# A minibinder against a ZP domain-containing protein

The target was a ZP domain-containing protein from Percomorphaceae: MTSTIGGFGFLHFSLRTMADDCNSLRSSSVYQQGDAVFLEARVEAPLHPLLTVYVDYCVATLKPDPLSSPSYRFITNYGCLVDSVLPGSSSKFLQREQENRLCFSVRAFHFKPDSGEQMFISCHLRAILKQNSQSRLNKACFFHRPTFRWRATEGDQALCECCDSDDCSRQTGVGNIGYTVHTTPSHKETMHEADTTVGPLYTLPPSHWTGHLSVSH

The starting design was a helical minibinder of 93 residues: SSDDNLDFIFEFLRDGSRRDVLRVVRRFLEKKNDEDARELLEMVERLERSDDDDDDDNNELFRQLRFRVRVYVSRHHEYVEEFLEEVEEILRE

In silico complex, binder last:
């Protein structure tokens, strides 16, 4: 099989649930409430091993359709892990060992408190040539409670200062910055992108729950 | 729909007066026992003790509170209607 980066049709993106060290696949799709769900975003490019993968946003949904309700967007703004701002959250990006992998976690939860309901996680992934990875939108950010600041998993910490806003691609500049105000990664730097989904995942009801409590609808 | 309700909550958090937002958020969070709610309530209490809207650190803390409450409500869809009831009560005054 022949694959070219210029063709854009031969990169393989994946999103997979991982064991707690993010080195092996998780054997179970079942979690207890509050467990960390470890996820691996990955791009495979046999002819171009210098690709870096980024996670632009992720959403958790009750149904497989990422546009369905209810939903919870836990990564937004080109790599802002917003779940990490919640005081009880252990959600984080892990330090990269390979450019074509990015591991992160989010806490398992229910949309409805009394069900062992399923969940799907969908993420938008981008692959960038490593030598072109200078865009300020190429980031993986999480909130660091001891310093009360956003931190970048790699690169300049200032990349993450926009995570408290609604749109990291938008500059609020008044001045001479014409239509480059909504900066997306350069087309030459963005080789490929894909939407990926993993699921179903199941979060168990709280421990010691013994009945069928109905939640009023 | 619950999506429309969540959008309204986001607009209230973004556009509401500091006084109204803090009152709604306090009344909403006081009824919760989880760790997230407790620590967010401490931020509310710090903001309520401040009387200077011109303080940059205080304005930044309020901005951060609004963002975190938005994330909290997004994670807890079961509380959306409860939050709206508090908003309606405060705005009716």
């Amino acid at each position: 099989m022949t694959s070219t980066i210029g063709g854009f049709g031969f990169l393989h993106f994946s999103l997979r649930t991982m064991a707690d060290d993010c080195n092996s696949l998780r054997s179970s799709s079942v979690y207890q409430q509050g467990d960390a769900v470890f996820l691996e975003a990955r791009v495979e490019a046999p002819l171009h091993p210098l690709l870096t993968v980024y996670v632009d946003y992720c959403v958790a949904t009750l149904k497989p359709d990422p546009l369905s309700s209810p939903s919870y967007r836990f990564i937004t703004n080109y790599g802002c892990l917003v779940d990490s701002v919640l005081p009880g959250s252990s959600s984080k990006f892990l330090q990269r060992e390979q450019e074509n992998r990015l591991c992160f976690s989010v806490r398992a939860f229910h949309f409805k408190p009394d069900s062992g309901e399923q969940m799907f996680i969908s993420c938008h992934l981008r692959a960038i040539l490593k030598q072109n990875s200078q865009s300020r939108l190429n980031k993986a950010c999480f909130f660091h409670r001891p310093t009360f600041r956003w931190r970048a998993t790699e690169g300049d910490q200032a990349l993450c200062e926009c995570c408290d806003s609604d749109d990291c691609s938008r500059q609020t500049g008044v001045g001479n910055i014409g239509y480059t105000v909504h900066t997306t990664p350069s087309h030459k730097e963005t080789m490929h992108e894909a939407d990926t989904t993993v699921g179903p995942l199941y979060t168990l009801p709280p421990s010691h729950w013994t009945g069928h409590l109905s939640v009023s609808h | 729909s619950s999506d429309d309700n969540l959008d309204f909550i986001f607009e209230f958090l973004r556009d509401g007066s500091r006084r109204d937002v803090l009152r709604v958020v306090r009344r909403f969070l006081e009824k919760k026992n989880d760790e997230d709610a407790r620590e967010l309530l401490e931020m509310v209490e710090r903001l309520e003790r401040s009387d200077d809207d011109d303080d940059d650190d205080n304005n930044e803390l309020f901005r951060q509170l609004r963002f975190r409450v938005r994330v909290y409500v997004s994670r807890h869809h079961e509380y959306v209607e409860e939050f709206l009831e508090e908003v309606e009560e405060i705005l009716r005054e």

The site centred on a short target helix bearing Val82, Asp83 and Val85, followed by a loop with Leu86, Pro87 and Gly88. Phe143, Arg145, Phe148 and Asp164 lay to one side, and Ser69 to Tyr72 and Arg107 to Pro113 to the other. Every structure and binding effect here came from a computational prediction, and none was measured.

## The face around the target's Val85 and its flanks

We begin with p.Leu40Phe and p.Gln64Lys. The binder's Leu40, in helix 3, had no lasting contact with the target, and Gln64, in helix 4, only grazed the target's Phe148 and Asp164. The model estimated that the pair boosted binding, so it became the running best.

Phe40 rested on the target's Leu86 and Pro87, while Lys64 lay against Asp164. The binder's Arg68 also formed a salt bridge to Asp164, leaving the target's Phe143 and Phe148. A larger ring reaching a nonpolar loop and a positive charge beside an acid were both plausible gains, but their shares could not be separated.

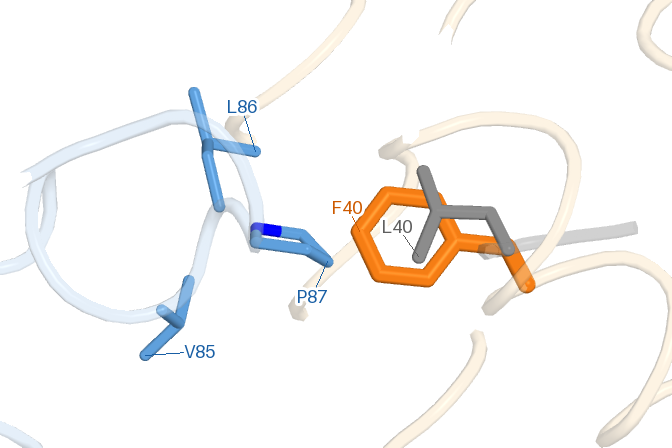
The binder's p.Leu40Phe beside the target's Val85, Leu86 and Pro87, with the old side chain gray, the new one orange and target residues blue. The close-ups each come from a single predicted structure, whose polar contacts are dashed; only those that persist from model to model count as bonds in the text.

Next came p.Asp36Thr with p.His77Gln. The binder's Asp36, in helix 3, had touched the target's Leu86 and Pro87 and hydrogen-bonded to the Gly88 backbone. His77, in helix 5, had rested on the target's Pro70 and bonded to the Ser71 backbone. The predicted outcome was a binder likely looser than the running best, and the pair was dropped.

Thr36 kept only Pro87, and Gln77 traded its old contacts for a backbone-to-backbone bond with the target's Phe111. The binder's Phe40 also lost Pro87, and its Phe67 and Val71 lost Val85. A weakened hold on this nonpolar stretch may explain the decline.

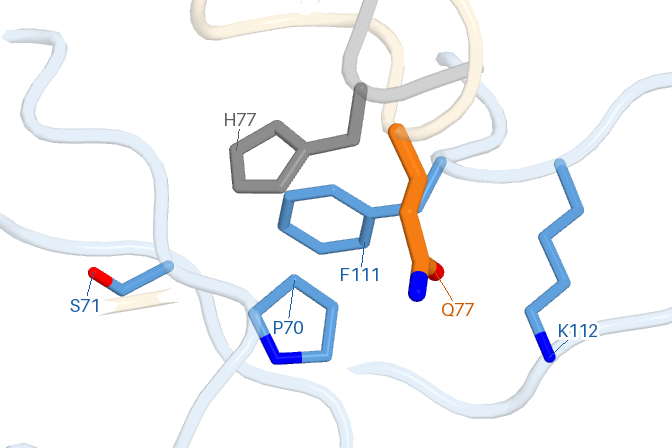
The binder's p.His77Gln with the target's Pro70, Ser71, Phe111 and Lys112.

In helix 4, p.Arg68Met replaced an arginine that lay on the target's Val85 and formed a salt bridge with Asp164. The predicted effect was favorable for binding, and this variant became the running best.

Met68 gave up the salt bridge but reached Val85, Phe143 and Phe148 together. The binder's Met43 and Leu61 also came into contact with Phe148. A flexible, uncharged side chain probably suited this aromatic patch better than arginine, whose charge is costly to shield from water.

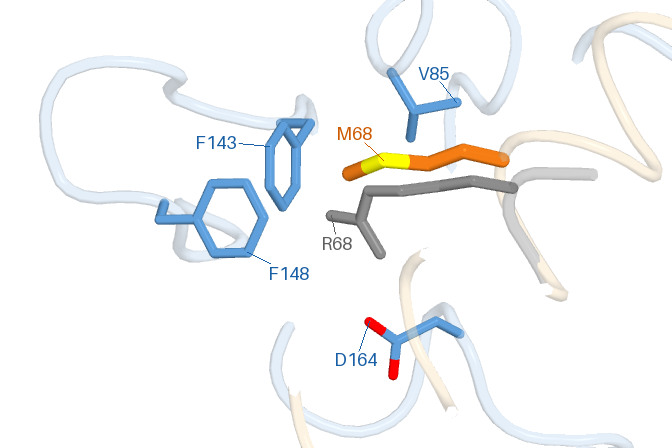
The binder's p.Arg68Met with the target's Val85, Phe143, Phe148 and Asp164.

## The Ser69 to Ser71 edge and positions beyond the site

The replacement p.His77Leu returned to the binder histidine that met the target's Pro70 and Ser71. With it, the model suggested, the binder might well bind just as before, so His77 stayed.

Leu77 kept Pro70, added Lys112 and made the backbone bond with Phe111, while the binder's His76 bonded to the backbone of the target's His110. The Ser71 bond thus seemed replaceable. That cast some suspicion on Thr36 in the earlier pair, although Gln77, unlike Leu77, had also lost Pro70.

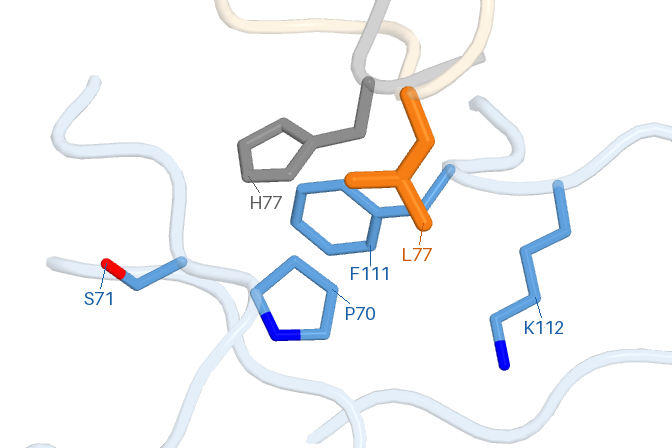
The binder's p.His77Leu with the target's Pro70, Ser71, Phe111 and Lys112.

In helix 1, p.Asp3Glu lengthened an acid that hydrogen-bonded to the target's Ser69. Should the binder carry it, the prediction ran, affinity would hold steady, and it was not kept. Glu3 made the same bond, so either length apparently served.

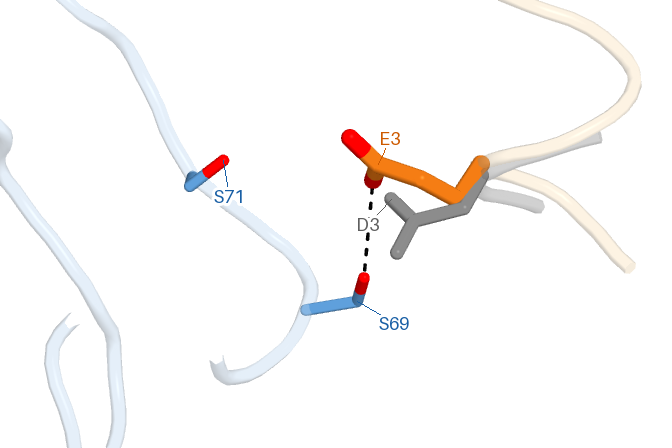
The binder's p.Asp3Glu near the target's Ser69 and Ser71.

The pair p.Arg19Glu and p.Val25Leu changed helix 2, where neither original residue engaged the target. As for binding, the variant was computed to match the running best, and it was set aside. Both new residues also stayed clear of the target, which probably explained why even a charge reversal went unnoticed.

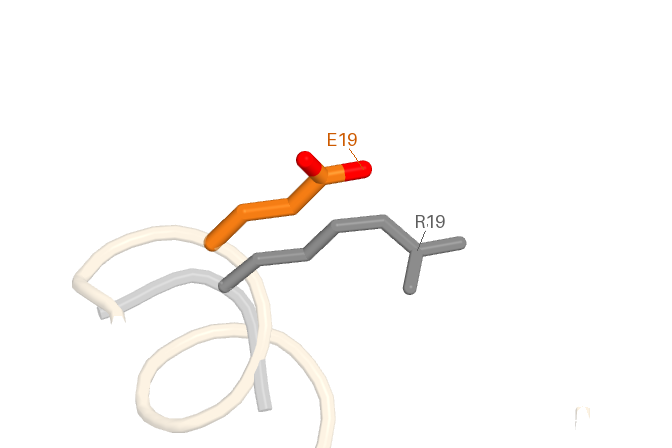
The binder's p.Arg19Glu, with no target residue close enough to draw.

Then p.Ser2Ile altered a helix 1 serine that merely brushed the target's Ser69. The model estimated that it did not change binding, and Ser2 remained. Ile2 brushed Ser69 just as lightly, evidently finding no nonpolar surface to cover.

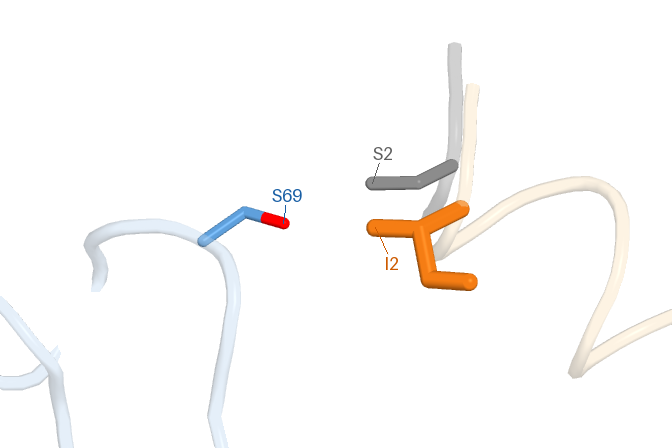
The binder's p.Ser2Ile beside the target's Ser69.

The replacement p.Arg92Ala removed a helix 5 charge that had no persistent partner on the target. The forecast was a binder likely on par with the running best, which stood. Ala92 had no partner either, consistent with a position outside the interface.

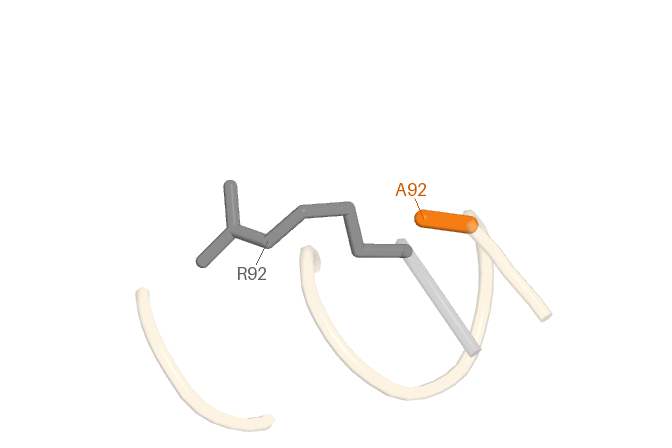
The binder's p.Arg92Ala, with no target residue near enough to show.

## From the target's Phe109 across to Phe148

Two tryptophans arrived with p.Arg75Trp and p.Glu78Trp. The binder's Arg75, in helix 4, had lain against the target's Tyr72, Leu86 and Phe109, forming a salt bridge with Asp83 while sitting near the similarly charged Arg107. Glu78, in helix 5, had touched the target's Pro113. The computed effect was neutral for binding, and neither was retained.

Trp75 kept Tyr72, Leu86 and Phe109, added Gln33, Arg107 and Ala108, and bonded to the Arg107 backbone. Trp78 met His110, Lys112 and Trp209 and made a backbone bond with Phe111. However, the Asp83 salt bridge vanished, and the binder's Phe67, Val71 and His77 lost their links to the target's Trp150, Tyr72 and Ser71, respectively. Gains and losses may have cancelled, a reminder that a wider footprint need not be a better one.

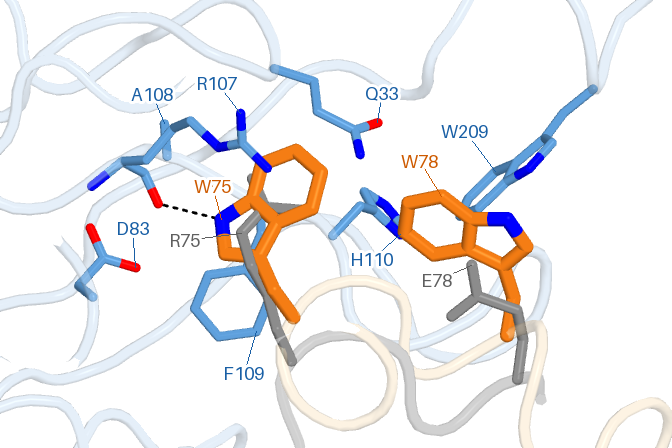
The binder's p.Arg75Trp and p.Glu78Trp with the target's Gln33, Asp83, Arg107 to His110, and Trp209.

The following variant combined p.Asp3Glu with p.Met68Leu. The binder's Asp3 had bonded to the target's Ser69, and Met68 had spanned Val85, Phe143 and Phe148. With these replacements, the binder was predicted to bind far less avidly, and they were discarded.

Glu3 still touched Ser69, without the hydrogen bond, while Leu68 reached only Val85. The binder's Leu61 lost Phe148, Val71 lost Tyr72, and Arg63 lost its bond to the Asp164 backbone. Because p.Asp3Glu alone had been neutral, Leu68 was the likely cause. Being nonpolar was apparently not enough, since the shorter, branched leucine missed the rings that methionine reached.

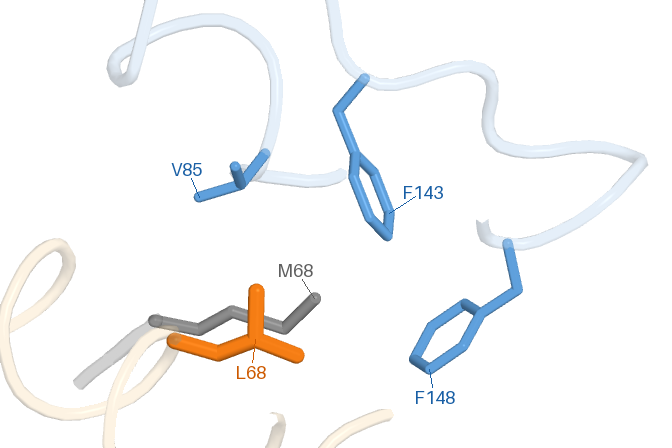
The binder's p.Met68Leu with the target's Val85, Phe143 and Phe148.

Two acids went in p.Glu39Ala and p.Glu78Lys. The binder's Glu39, in helix 3, had leaned on the target's Pro87 and formed a salt bridge with Arg145, and Glu78 had touched Pro113. Were the binder to carry both, its affinity was expected to hold steady, so the running best stood.

Ala39 kept Pro87 without the salt bridge, and Lys78 only skimmed the target's Phe111. The lost ion pair may have been worth little because water competes well for charges at an interface's edge.

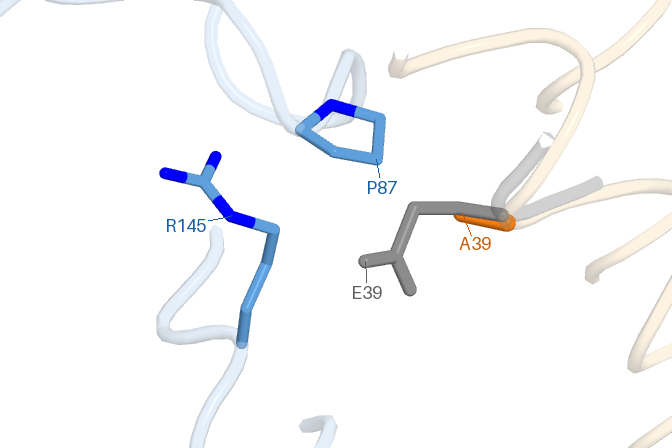
The binder's p.Glu39Ala with the target's Pro87 and Arg145.

Further along helix 3, p.Glu45Arg reversed a charge that made no regular contact with the target. Here the modelled binder held the target just like the running best, and Glu45 stayed. Arg45 found no partner either, presumably leaving the interface undisturbed.

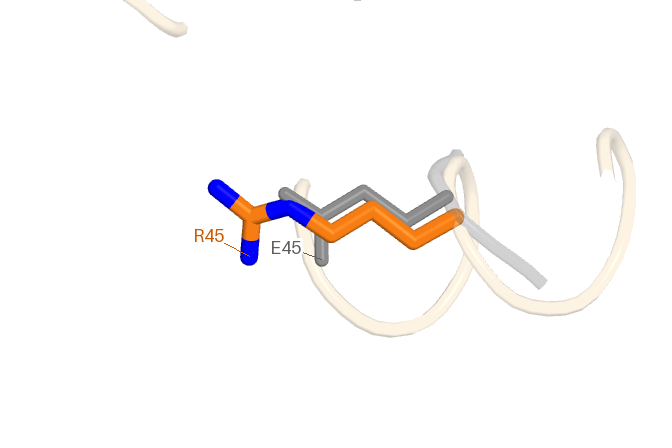
The binder's p.Glu45Arg, with no target residue within drawing range.

## Helix 4 and its surroundings

Both p.Arg63Lys and p.Ser74Lys fell in helix 4. The binder's Arg63 had held the target's Asp164 through a salt bridge and a hydrogen bond to its backbone, and Ser74 had rested on the target's Tyr72. The model estimated that the pair greatly diminished binding, and it was rejected.

Lys63 had no stable hold on the target, whereas Lys74 still met Tyr72. The binder's Glu35 also lost Pro87, and Asp36 lost Leu86. Arginine's broad guanidinium group can engage an acid and a backbone at once, which lysine does less readily. That made position 63 the natural suspect, though neither replacement was tried alone.

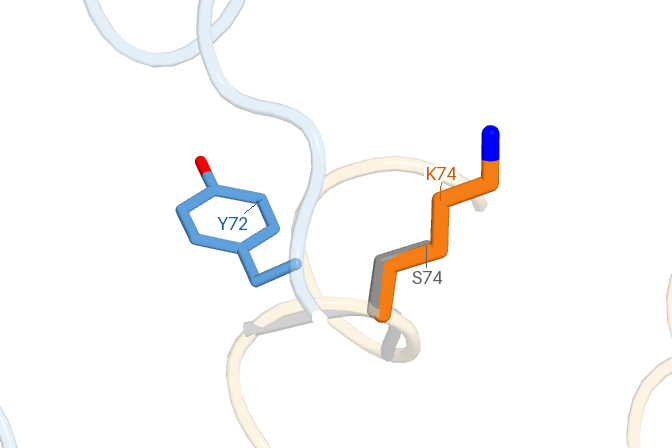
The binder's p.Ser74Lys beside the target's Tyr72.

Hydroxyl groups entered the middle of helix 4 with p.Phe67Tyr and p.Val71Thr. The binder's Phe67 had sat against the target's Val82, Val85, Trp150 and Asp164, and Val71 against Tyr72, Val82, Val85 and Leu86. The prediction was a binder likely looser than the running best, so both originals stayed.

Tyr67 gained a hydrogen bond to the backbone of the target's Cys163 but lost Trp150, and Thr71 lost Tyr72. Polar groups on this largely nonpolar surface probably cost more than the new bond repaid, though either replacement could have been responsible.

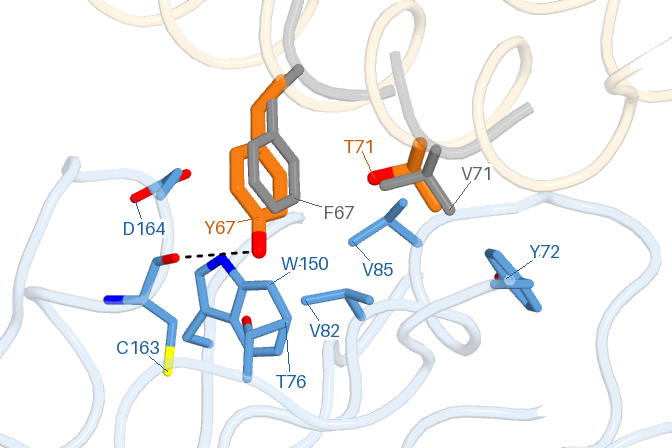
The binder's p.Phe67Tyr and p.Val71Thr with the target's Tyr72, Val82, Val85, Trp150, Cys163 and Asp164.

Another variant joined p.Glu35Ile to p.Ser74Phe. The binder's Glu35, in helix 3, had touched the target's Pro87, and Ser74 had touched Tyr72. The predicted effect on binding was neutral, and the pair was not adopted.

Ile35 left Pro87 and only grazed Gly88, while Phe74 lay against the target's Tyr72 and Arg73. Position 74 therefore seemed to have room for bulk. This fitted a larger role for Lys63 in the earlier loss, without clearing Lys74, whose charge could have been unwelcome near Arg73.

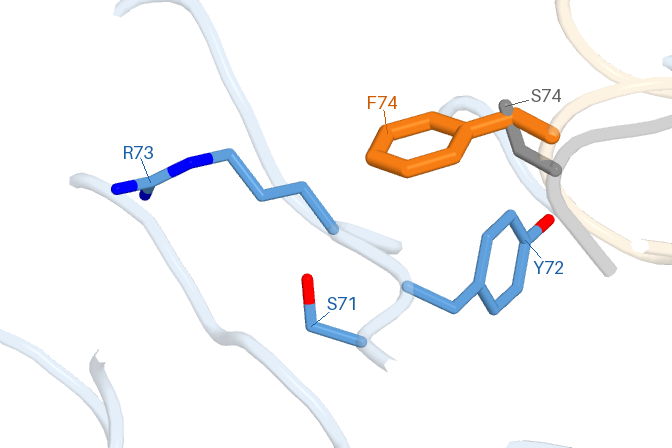
The binder's p.Ser74Phe with the target's Ser71, Tyr72 and Arg73.

In helix 5, p.Glu78Asn and p.Glu82Asp changed one acid that touched the target's Pro113 and another that stood clear. With them, the model suggested, the binder might well bind as before, and they were left out. Asn78 only flitted against the target's Phe111 and Pro113, and Asp82 stayed away. Position 78 had now taken three quite different residues in neutral pairs, suggesting that little depended on it.

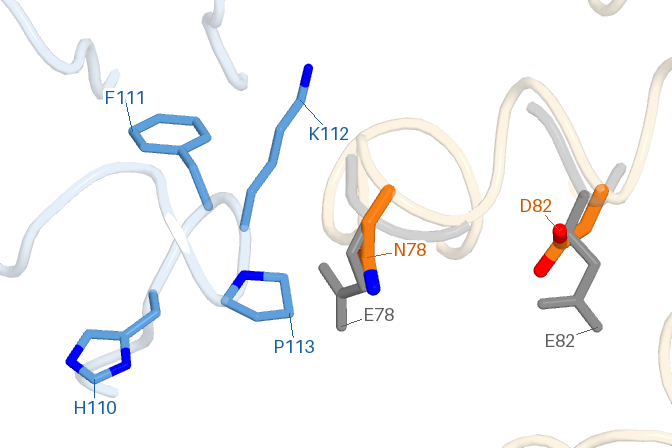
The binder's p.Glu78Asn and p.Glu82Asp near the target's His110, Phe111, Lys112 and Pro113.

The replacement p.Asp55Ser altered a binder loop residue that did not engage the target. With serine there, affinity was expected to stay level, and the running best was unchanged. Ser55 likewise made no lasting contact, the probable reason it mattered so little.

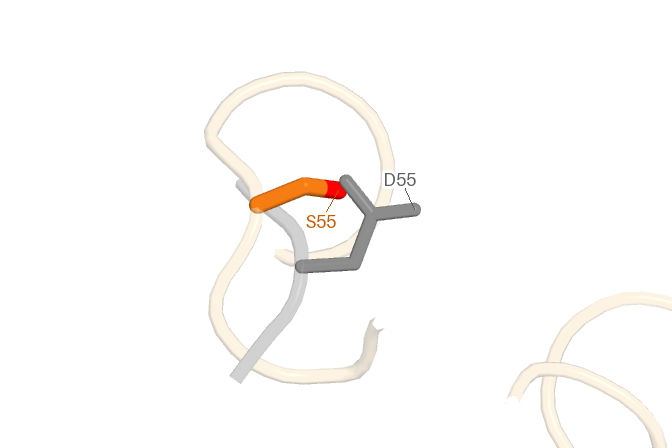
The binder's p.Asp55Ser, with no target residue close enough to appear.

## The whole interface

The best design overall carried p.Leu40Phe, p.Gln64Lys and p.Arg68Met: SSDDNLDFIFEFLRDGSRRDVLRVVRRFLEKKNDEDAREFLEMVERLERSDDDDDDDNNELFRKLRFMVRVYVSRHHEYVEEFLEEVEEILRE

It was predicted to bind far better than the starting design, with a confidently modelled interface. In that complex, the binder's Lys64 lay against the target's Phe143 and Phe148 and formed a salt bridge with Asp164.

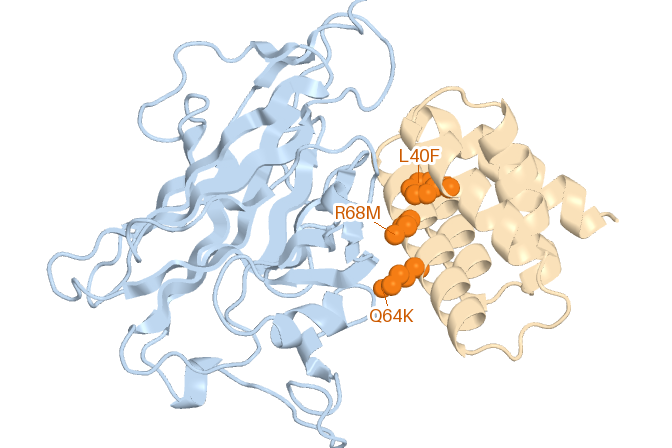
The whole final complex, with the target pale blue, the binder pale orange and the side chains that differ from the start as orange spheres.

So what did this target want? The predictions favored a nonpolar core on binder helix 4, with Phe67 and Val71 covering the target's Val82 and Val85, and a long, flexible, uncharged Met68 reaching Phe143 and Phe148. Beside that core they favored Arg63 and Lys64 facing Asp164. On helix 3 they favored Phe40 over the target's Leu86 and Pro87, with Asp36 bonded to the Gly88 backbone. The evidence was most direct for position 68, since the others were changed only in pairs.

The predictions argued against leucine or arginine at binder position 68 and, less certainly, against hydroxyls at 67 and 71, lysines at 63 and 74 together, and Thr36 with Gln77. Extra bulk at the rim and changes away from the site brought no predicted gain.